Designing a minibinder against a Kurthia YvlB-domain protein

The target is a YvlB N-terminal domain-containing protein from Kurthia, and the sequence used may be only one domain of it. The site combines a largely hydrophobic helical surface with neighboring strands, bordered by polar and acidic residues.

Target sequence: MQENLTRILTMVQDGTISVEQGTELIELLKTPPLKESTDKILRVRIQSDQTEKVEVNLPITLAKILLQTSEQILPNIPQLKDYVTQIDLAQLSYAVEHELTGTIVDIQSANGDYVSIFIEEQ

The starting binder, three helices in 64 residues: SMREQKRRLLNQAINALRQIAEKYKNDKEVQRDVEDAIQQFKDIEDSGISLKVLQLAFGAVPAQ

This is the structural model for those sequences.
């Protein structure tokens, strides 16, 4: 519990999340763990040139395992390291680890390309 | 070529998933989830999604 509170406050201080988001997270820490959970999915939606669309859907448990494994493997892969610098890995990891619904990444370009990464309930 | 680079990027993700399947070989839920994820990445390889956008989502985007 103390570890989670410190992490939330650090994210607010660093500007990773807003004060309102941090407040919501702190209120969630007060919620008993016996709350019924629903299946959550990490979704990656990708569009190229306004015409090609794909979606990658990872159950949240698999996403957690990937992030835990990537601490030991993925940072040493040059192409994934460049990807991480464009996306704040700490913010992604925190959201996945705590199963926080909402948008993590929203990258759009003028030519209709986009990448959207978010967590939602199924 | 761009097609080869796209294949390499997607194979890196697939190989990471296969390593997870090996590490969790006695967990049937993980096995199913990994196989589903691998198929989704293979479907991207056959799609018209550009390497540029895949690099934004999963790969190298210049840090600048």
């Amino acid at each position: 519990m103390q570890e989670n509170l410190t992490r939330i406050l650090t994210m607010v201080q660093d500007g990773t999340i807003s004060v309102e988001q941090g407040t919501e997270l702190i209120e969630l820490l007060k919620t008993p763990p016996l709350k019924e959970s629903t299946d959550k999915i990490l979704r990656v939606r990708i569009q190229s040139d306004q015409t090609e669309k794909v979606e990658v859907n990872l159950p949240i448990t698999l996403a957690k395992i990937l992030l835990q494994t990537s601490e030991q493997i993925l940072p040493n892969i040059p192409q994934l390291k460049d990807y991480v610098t464009q996306i704040d890995l700490a913010q992604l990891s925190y959201a996945v680890e705590h199963e926080l619904t909402g948008t993590i990444v929203d990258i759009q370009s003028a030519n209709g390309d986009y990448v959207s990464i978010f967590i939602e309930e199924q | 070529s761009m097609r080869e680079q796209k294949r390499r990027l997607l194979n890196q993700a697939i190989n990471a998933l296969r390593q997870i399947a090996e590490k969790y070989k006695n967990d049937k839920e993980v096995q199913r989830d990994v196989e589903d994820a691998i198929q989704q990445f293979k479907d991207i390889e056959d799609s018209g999604i550009s390497l540029k956008v895949l690099q934004l989502a999963f790969g190298a985007v210049p840090a600048q």

All structures and outcomes here come from computer prediction, not from experiment. Mutations always refer to the binder, and each step is made on the running best and compared with it.

1. Q: What does P62F/Q64V do to the starting design? A: Computed binding goes up, and this becomes the running best. Neither original residue, at the end of the binder's third helix, holds a steady contact. F62 now lies against target L66, I73, I77 and L80, while V64 meets target L67 and L92. Burying these nonpolar side chains probably helps, as may removing a proline from a helix, but the two mutations cannot be judged separately.

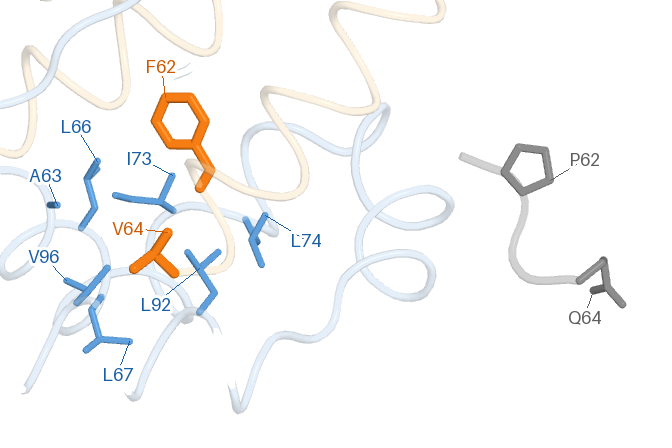
P62F/Q64V near target L66, L67, I73 and L92, with the old binder laid onto the new pose, old side chains gray, new ones orange and target residues blue. Here and below, any dashes link polar atoms that lie close in one sampled model; the text follows the consensus of the predictions, so the two can differ.

2. Q: How does R8K/I49A fare? A: Predicted binding is about the same, so neither is kept. Binder position 8 only grazes target Q79 with either side chain. In the binder's loop, A49 gives up isoleucine's hold on target I46, Q47, E52 and V54, while neighboring S50 gains hydrogen bonds to target E52, which may compensate.

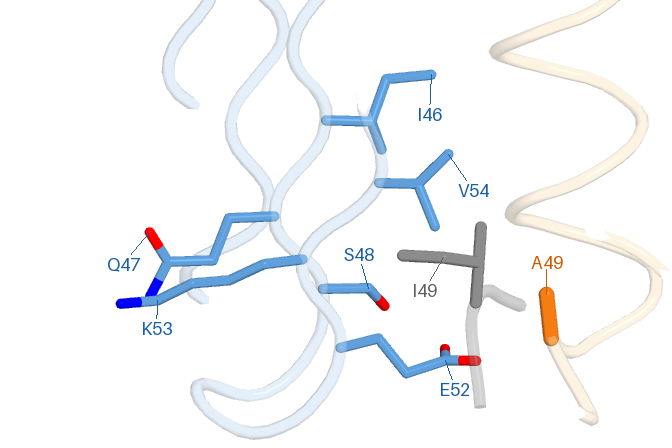
I49A beside target I46, Q47, E52 and V54.

3. Q: What follows from Q40T/L56E/A63H? A: The predicted loss is large, with no reliable bound arrangement, and the variant is dropped. In the running best, binder Q40 hydrogen-bonds to the target N57 backbone, L56 rests against target Y83, Q86, I107 and V115, and A63 meets target V84 and L89. A shorter side chain at 40 or added polarity at 56 or 63 could each be responsible.

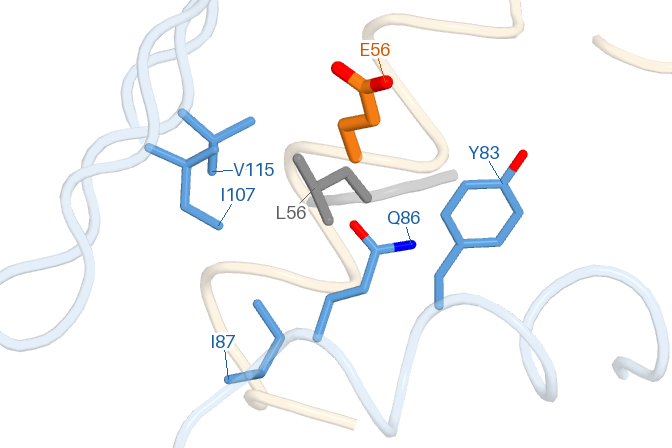
L56E, laid onto the earlier design's pose, near target Y83, Q86, I107 and V115.

4. Q: And Y24A/Q55R/F62M? A: This is a far poorer predicted binder, lacking a dependable pose, and is set aside. It removes the binder's Y24 ring from target I65, the F62 ring from its hydrophobic patch, and the Q55 amide that hydrogen-bonds to target Q79 and Y83. Any of these could matter.

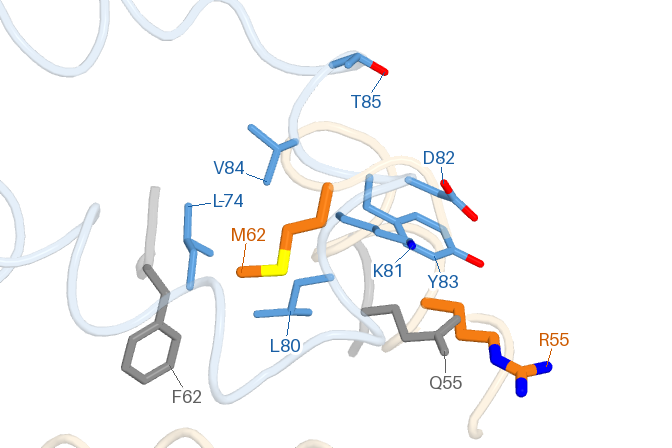
F62M/Q55R, laid onto the earlier design's pose, near target L74, L80 and Y83.

5. Q: What comes of I49A/K52R/G59A? A: The set is predicted to strengthen binding and becomes the running best. Binder K52 only brushes target Y83, whereas R52 hydrogen-bonds to target S48 and forms a salt bridge with target D113. A59 fits against target L80 and Y83, where glycine hardly reaches, and alanine also suits a helix better. A49 sheds contacts as in step 2, so the other two mutations are the likelier contributors.

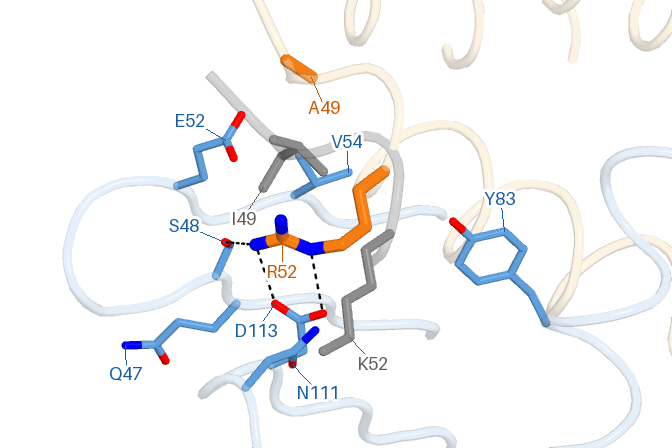
I49A/K52R near target S48, E52, Y83 and D113.

6. Q: What is the effect of L17I/A57Y/A60M? A: Computed binding goes down, and the running best stands. Binder position 17 stays marginal. Y57 reaches target V56, and M60 adds target I87 and V115 to alanine's partners, target V44 and I117. However, binder Q40 and R52 lose some packing. The bulkier residues may disturb how the third helix sits against the strands.

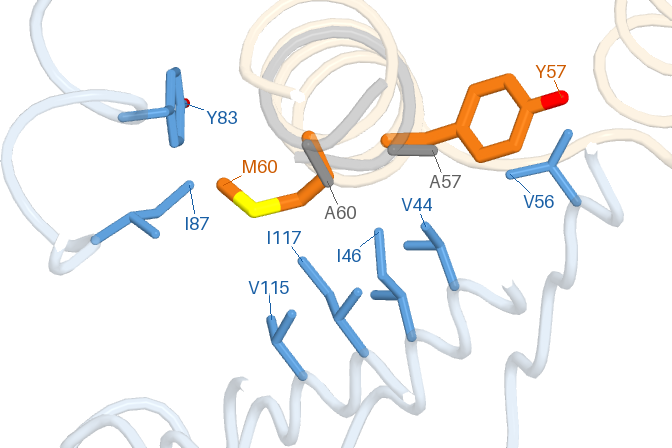
A60M/A57Y near target V44, V56, I87, V115 and I117.

7. Q: Where does E29R/L56R lead? A: It gives a predicted gain and is the new running best. Binder position 29 trades a faint contact with target T61 for one with target T38. R56 keeps leucine's contacts with target I46, Y83 and D113, reaches target V115, hydrogen-bonds to target Q86 and S109, and forms a salt bridge with D113. Arginine's nonpolar stem and positive tip seem suited to this acidic edge, unlike the glutamate of step 3, though neither is tested alone.

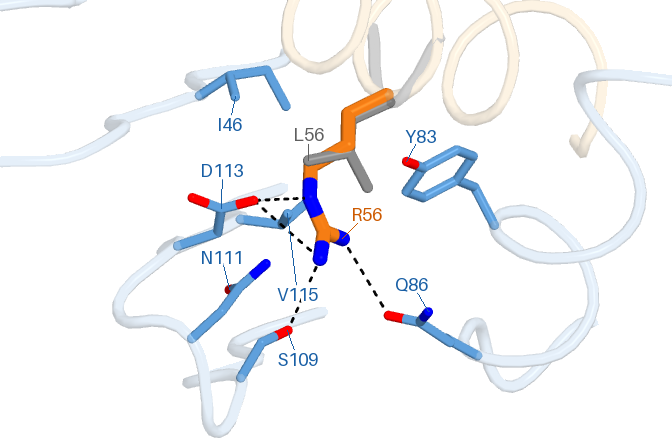
L56R among target Y83, Q86, S109, D113 and V115.

8. Q: How does D33E/L51T/A57Y compare? A: It is a poorer predicted binder and is not kept. Binder E33 adds hydrogen bonds to target T61 and the L62 backbone, T51 loses a faint touch on target Q79, and Y57 presses against target I46 and V56. Meanwhile binder Q55 loses its hydrogen bonds to target Q79 and Y83. A57Y also appears in step 6, which makes it a suspect.

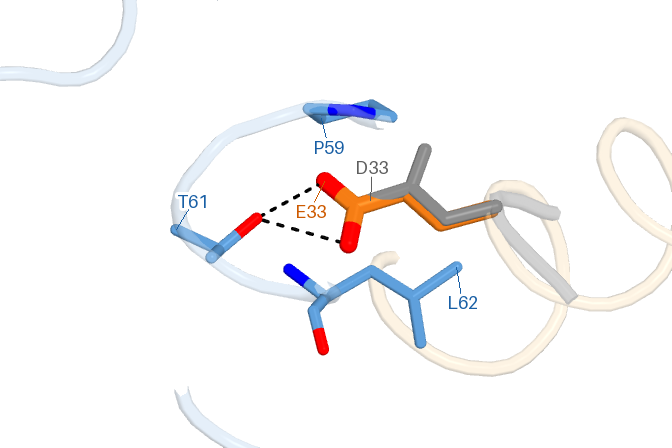
D33E beside target P59, T61 and L62.

9. Q: What happens with V61I/F62I? A: Computed binding falls sharply, and the pair is discarded. Binder I61 meets target V56 and L58, just as valine does. I62 retains only target I73, letting go of target L66, L74 and I77. A short, branched side chain probably cannot span the patch as a ring does, although I61 may share the blame.

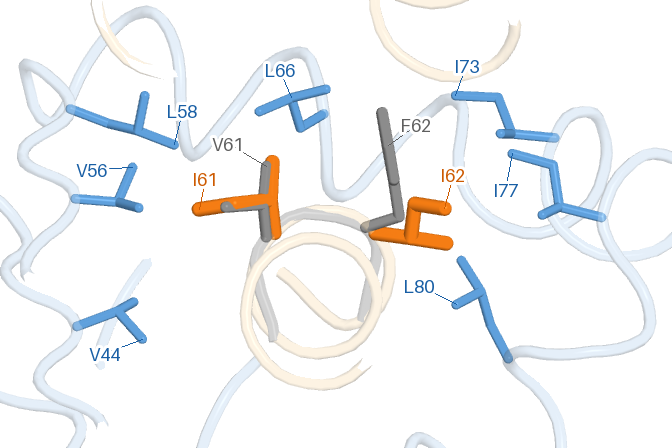
F62I/V61I near target V56, L58, L66, I73 and I77.

10. Q: What about A16I/F62W? A: The result is a large predicted loss, so the running best stays. Binder position 16 touches target I73 either way. W62 shifts to target L74 and L80, leaving target L66, I73 and I77, and binder Q55 loses its hydrogen bonds. Tryptophan may be too large to sit as phenylalanine does, or I16 may crowd the same patch.

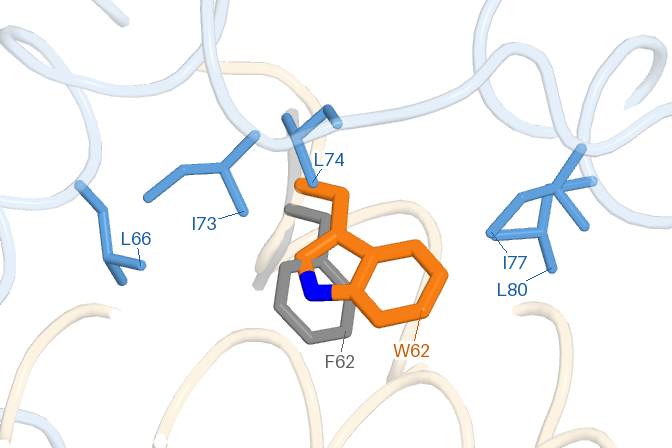
F62W near target L66, I73, L74, I77 and L80.

11. Q: What does L17M/R29E do? A: Predicted binding holds level, and neither is adopted. Binder M17 makes fuller contact with target L66, and E29 returns to skimming target T61. Reversing this charge at no apparent cost points to R56 as the source of step 7's gain, unless M17 masks a loss.

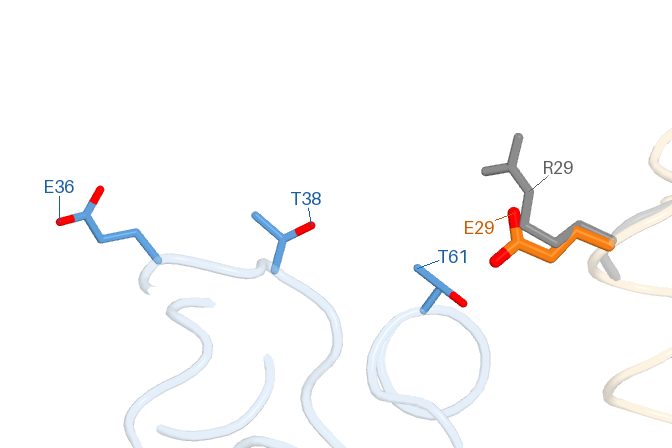
R29E near target E36, T38 and T61.

12. Q: How does V30R/A60F turn out? A: It is predicted to weaken binding and is left behind. Binder R30 still lies against target I65. F60 gains target I87 and V115 but loses target V44, while binder R52 and R56 lose packing against target D113, and R56 its hydrogen bond to target Q86. As in step 6, bulk at 60 may displace the helix, though R30 could also contribute.

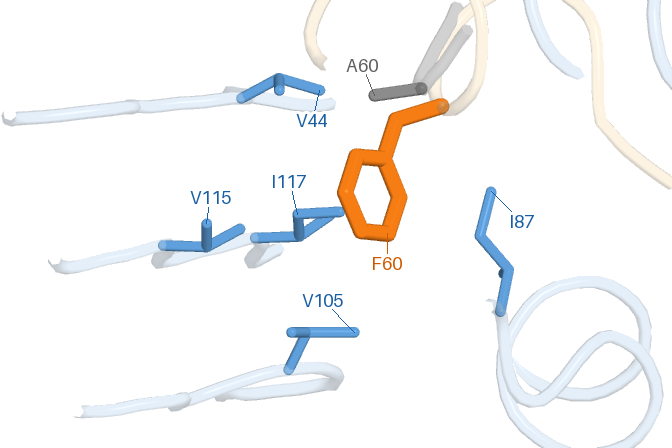
A60F among target V44, I87, V115 and I117.

13. Q: What results from K23S/V30L? A: Computed binding is essentially unchanged, and so is the running best. Binder S23 gives up only a fleeting contact with target T69. L30 keeps target I65 and adds target L62, but binder D33 loses L62, so the contact may simply change hands.

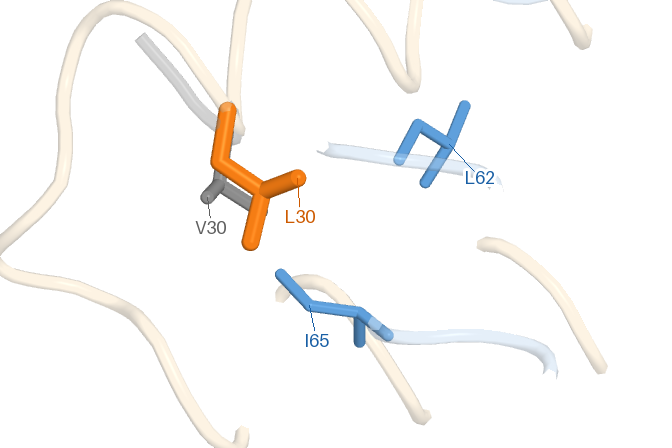
V30L beside target L62 and I65.

14. Q: And D33E/Q55R/A59D? A: The combination is predicted to weaken binding greatly and is dropped. Binder E33 again hydrogen-bonds to target T61. R55 loses glutamine's hydrogen bonds to target Q79 and Y83 and only skims target L80. D59 loses target Y83 and puts a charge against nonpolar L80. Broken hydrogen bonds and a buried carboxylate are both plausible causes.

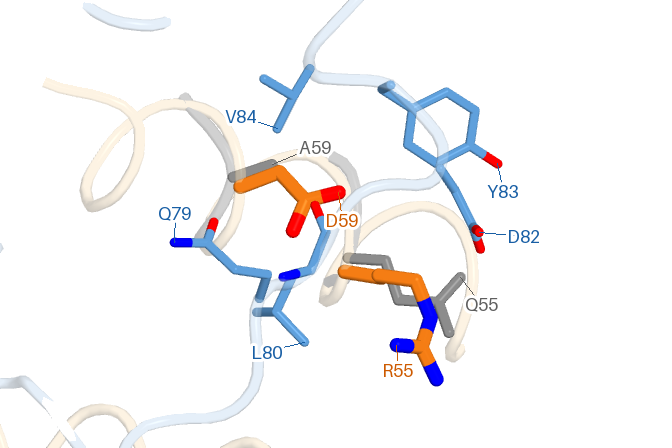
A59D/Q55R near target Q79, L80 and Y83.

15. Q: What is the effect of S50Y/L51I/V61I? A: Computed binding goes far down, and none is carried forward. Binder Y50 gives up serine's hydrogen bonds to target E52, turning to target S48 and T51. Position 51 still only grazes target Q79. Binder I61 keeps target L58 but exchanges target V56 for V44. V61I also features in step 9's large loss, so space there may be tight, though the altered loop could be responsible.

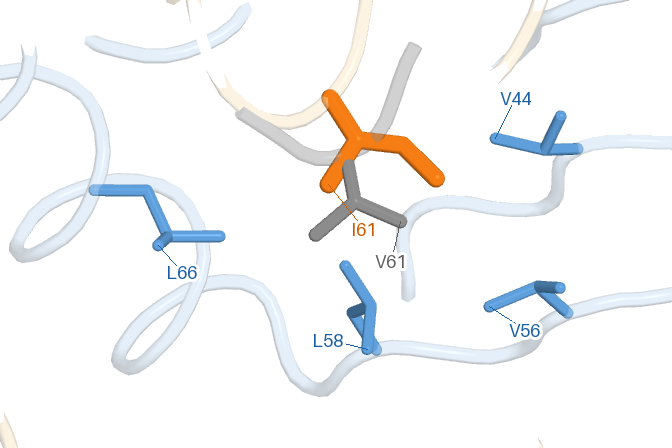
V61I near target V44, V56 and L58.

16. Q: How does A13F/I20L/Y24H fare? A: It is a poorer predicted binder and is set aside. Binder F13 finds no lasting partner where alanine brushes target I77. L20 keeps target L66 but trades target I73 for I65 and T69. H24 stays on target I65 without tyrosine's hydrogen bond to target Q68. Binder Q55 also loses its hydrogen bonds, so the cause may be spread out.

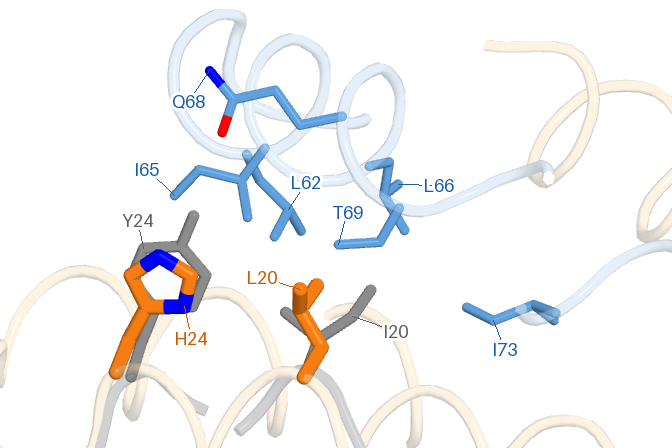
I20L/Y24H near target I65, L66, Q68, T69 and I73.

17. Q: What comes of K23S/A63W? A: Computed binding goes down, and the running best remains. Binder S23 again makes no steady contact. W63 leaves alanine's partner, target V84, for a broad patch including target L66, L67, L89, L92 and V96. Yet binder R52 loses packing, and Q55 its hydrogen bond to target Q79. Since K23S appears harmless in step 13, the large ring probably unsettles the helix.

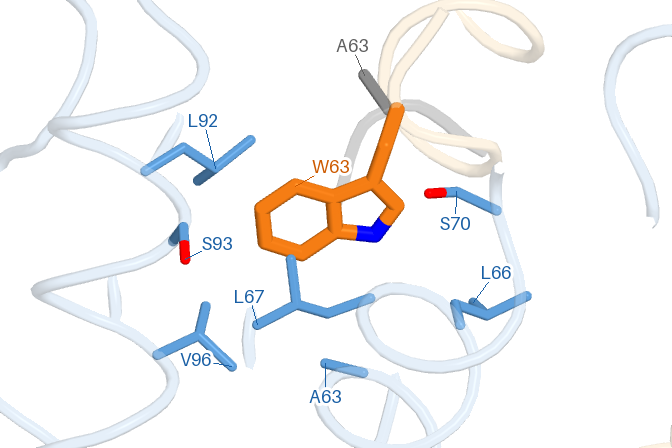
A63W among target L66, L67, L92 and V96.

18. Q: What happens with L17G/F62Y? A: Predicted binding stays about even, and the pair is not adopted. Binder G17 loses only a slight touch on target L66. Y62 keeps target L66, I73 and L74, though not I77. A ring of phenylalanine's shape seems to be tolerated even with an added hydroxyl.

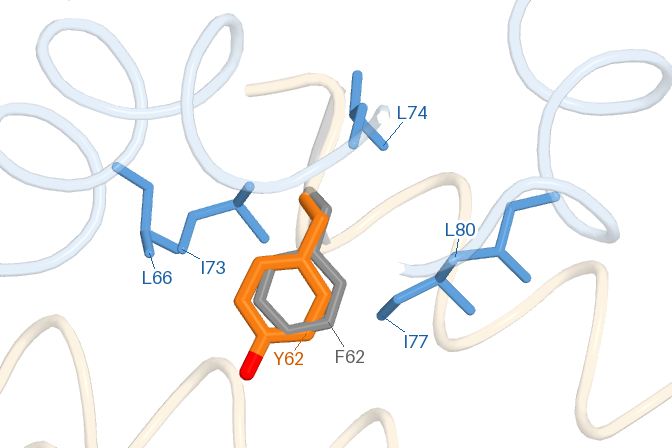
F62Y near target L66, I73, L74 and I77.

The best design overall comes from step 7 and carries E29R/I49A/K52R/L56R/G59A/P62F/Q64V. It is a far better predicted binder than the start, with a confidently modelled interface.

Final sequence: SMREQKRRLLNQAINALRQIAEKYKNDKRVQRDVEDAIQQFKDIEDSGASLRVLQRAFAAVFAV

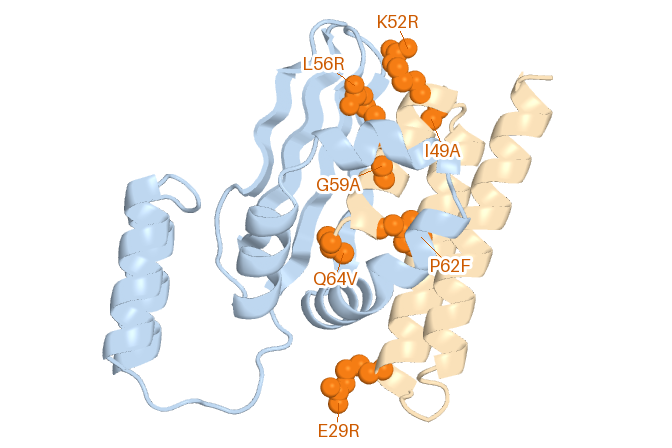
The final complex, with the target pale blue, the binder pale orange and the side chains that differ from the start as orange spheres.

The predictions favor a binder whose third helix carries most of the interface. They favor phenylalanine, or possibly tyrosine, at binder position 62 against target L66, I73 and L74, arginines at 52 and 56 beside target D113, and glutamine at 55 for hydrogen bonds to target Q79 and Y83. Small nonpolar residues appear to suit binder positions 57, 59, 60 and 63, with valine at 61. Binder I20 and Y24 support the fit along the target's helical surface, while Q40 and S50 hydrogen-bond to its strand. Binder positions 17, 23 and 29 seem permissive.

The predictions disfavor designs with extra bulk at binder positions 57, 60, 61 or 63, acids at 56 or 59, arginine at 55, or methionine, isoleucine or tryptophan at 62. Each of these is seen only alongside other mutations, so the warnings are inferences. New contacts often fail to improve computed binding when the contacts of binder R52, Q55 or R56 suffer in exchange.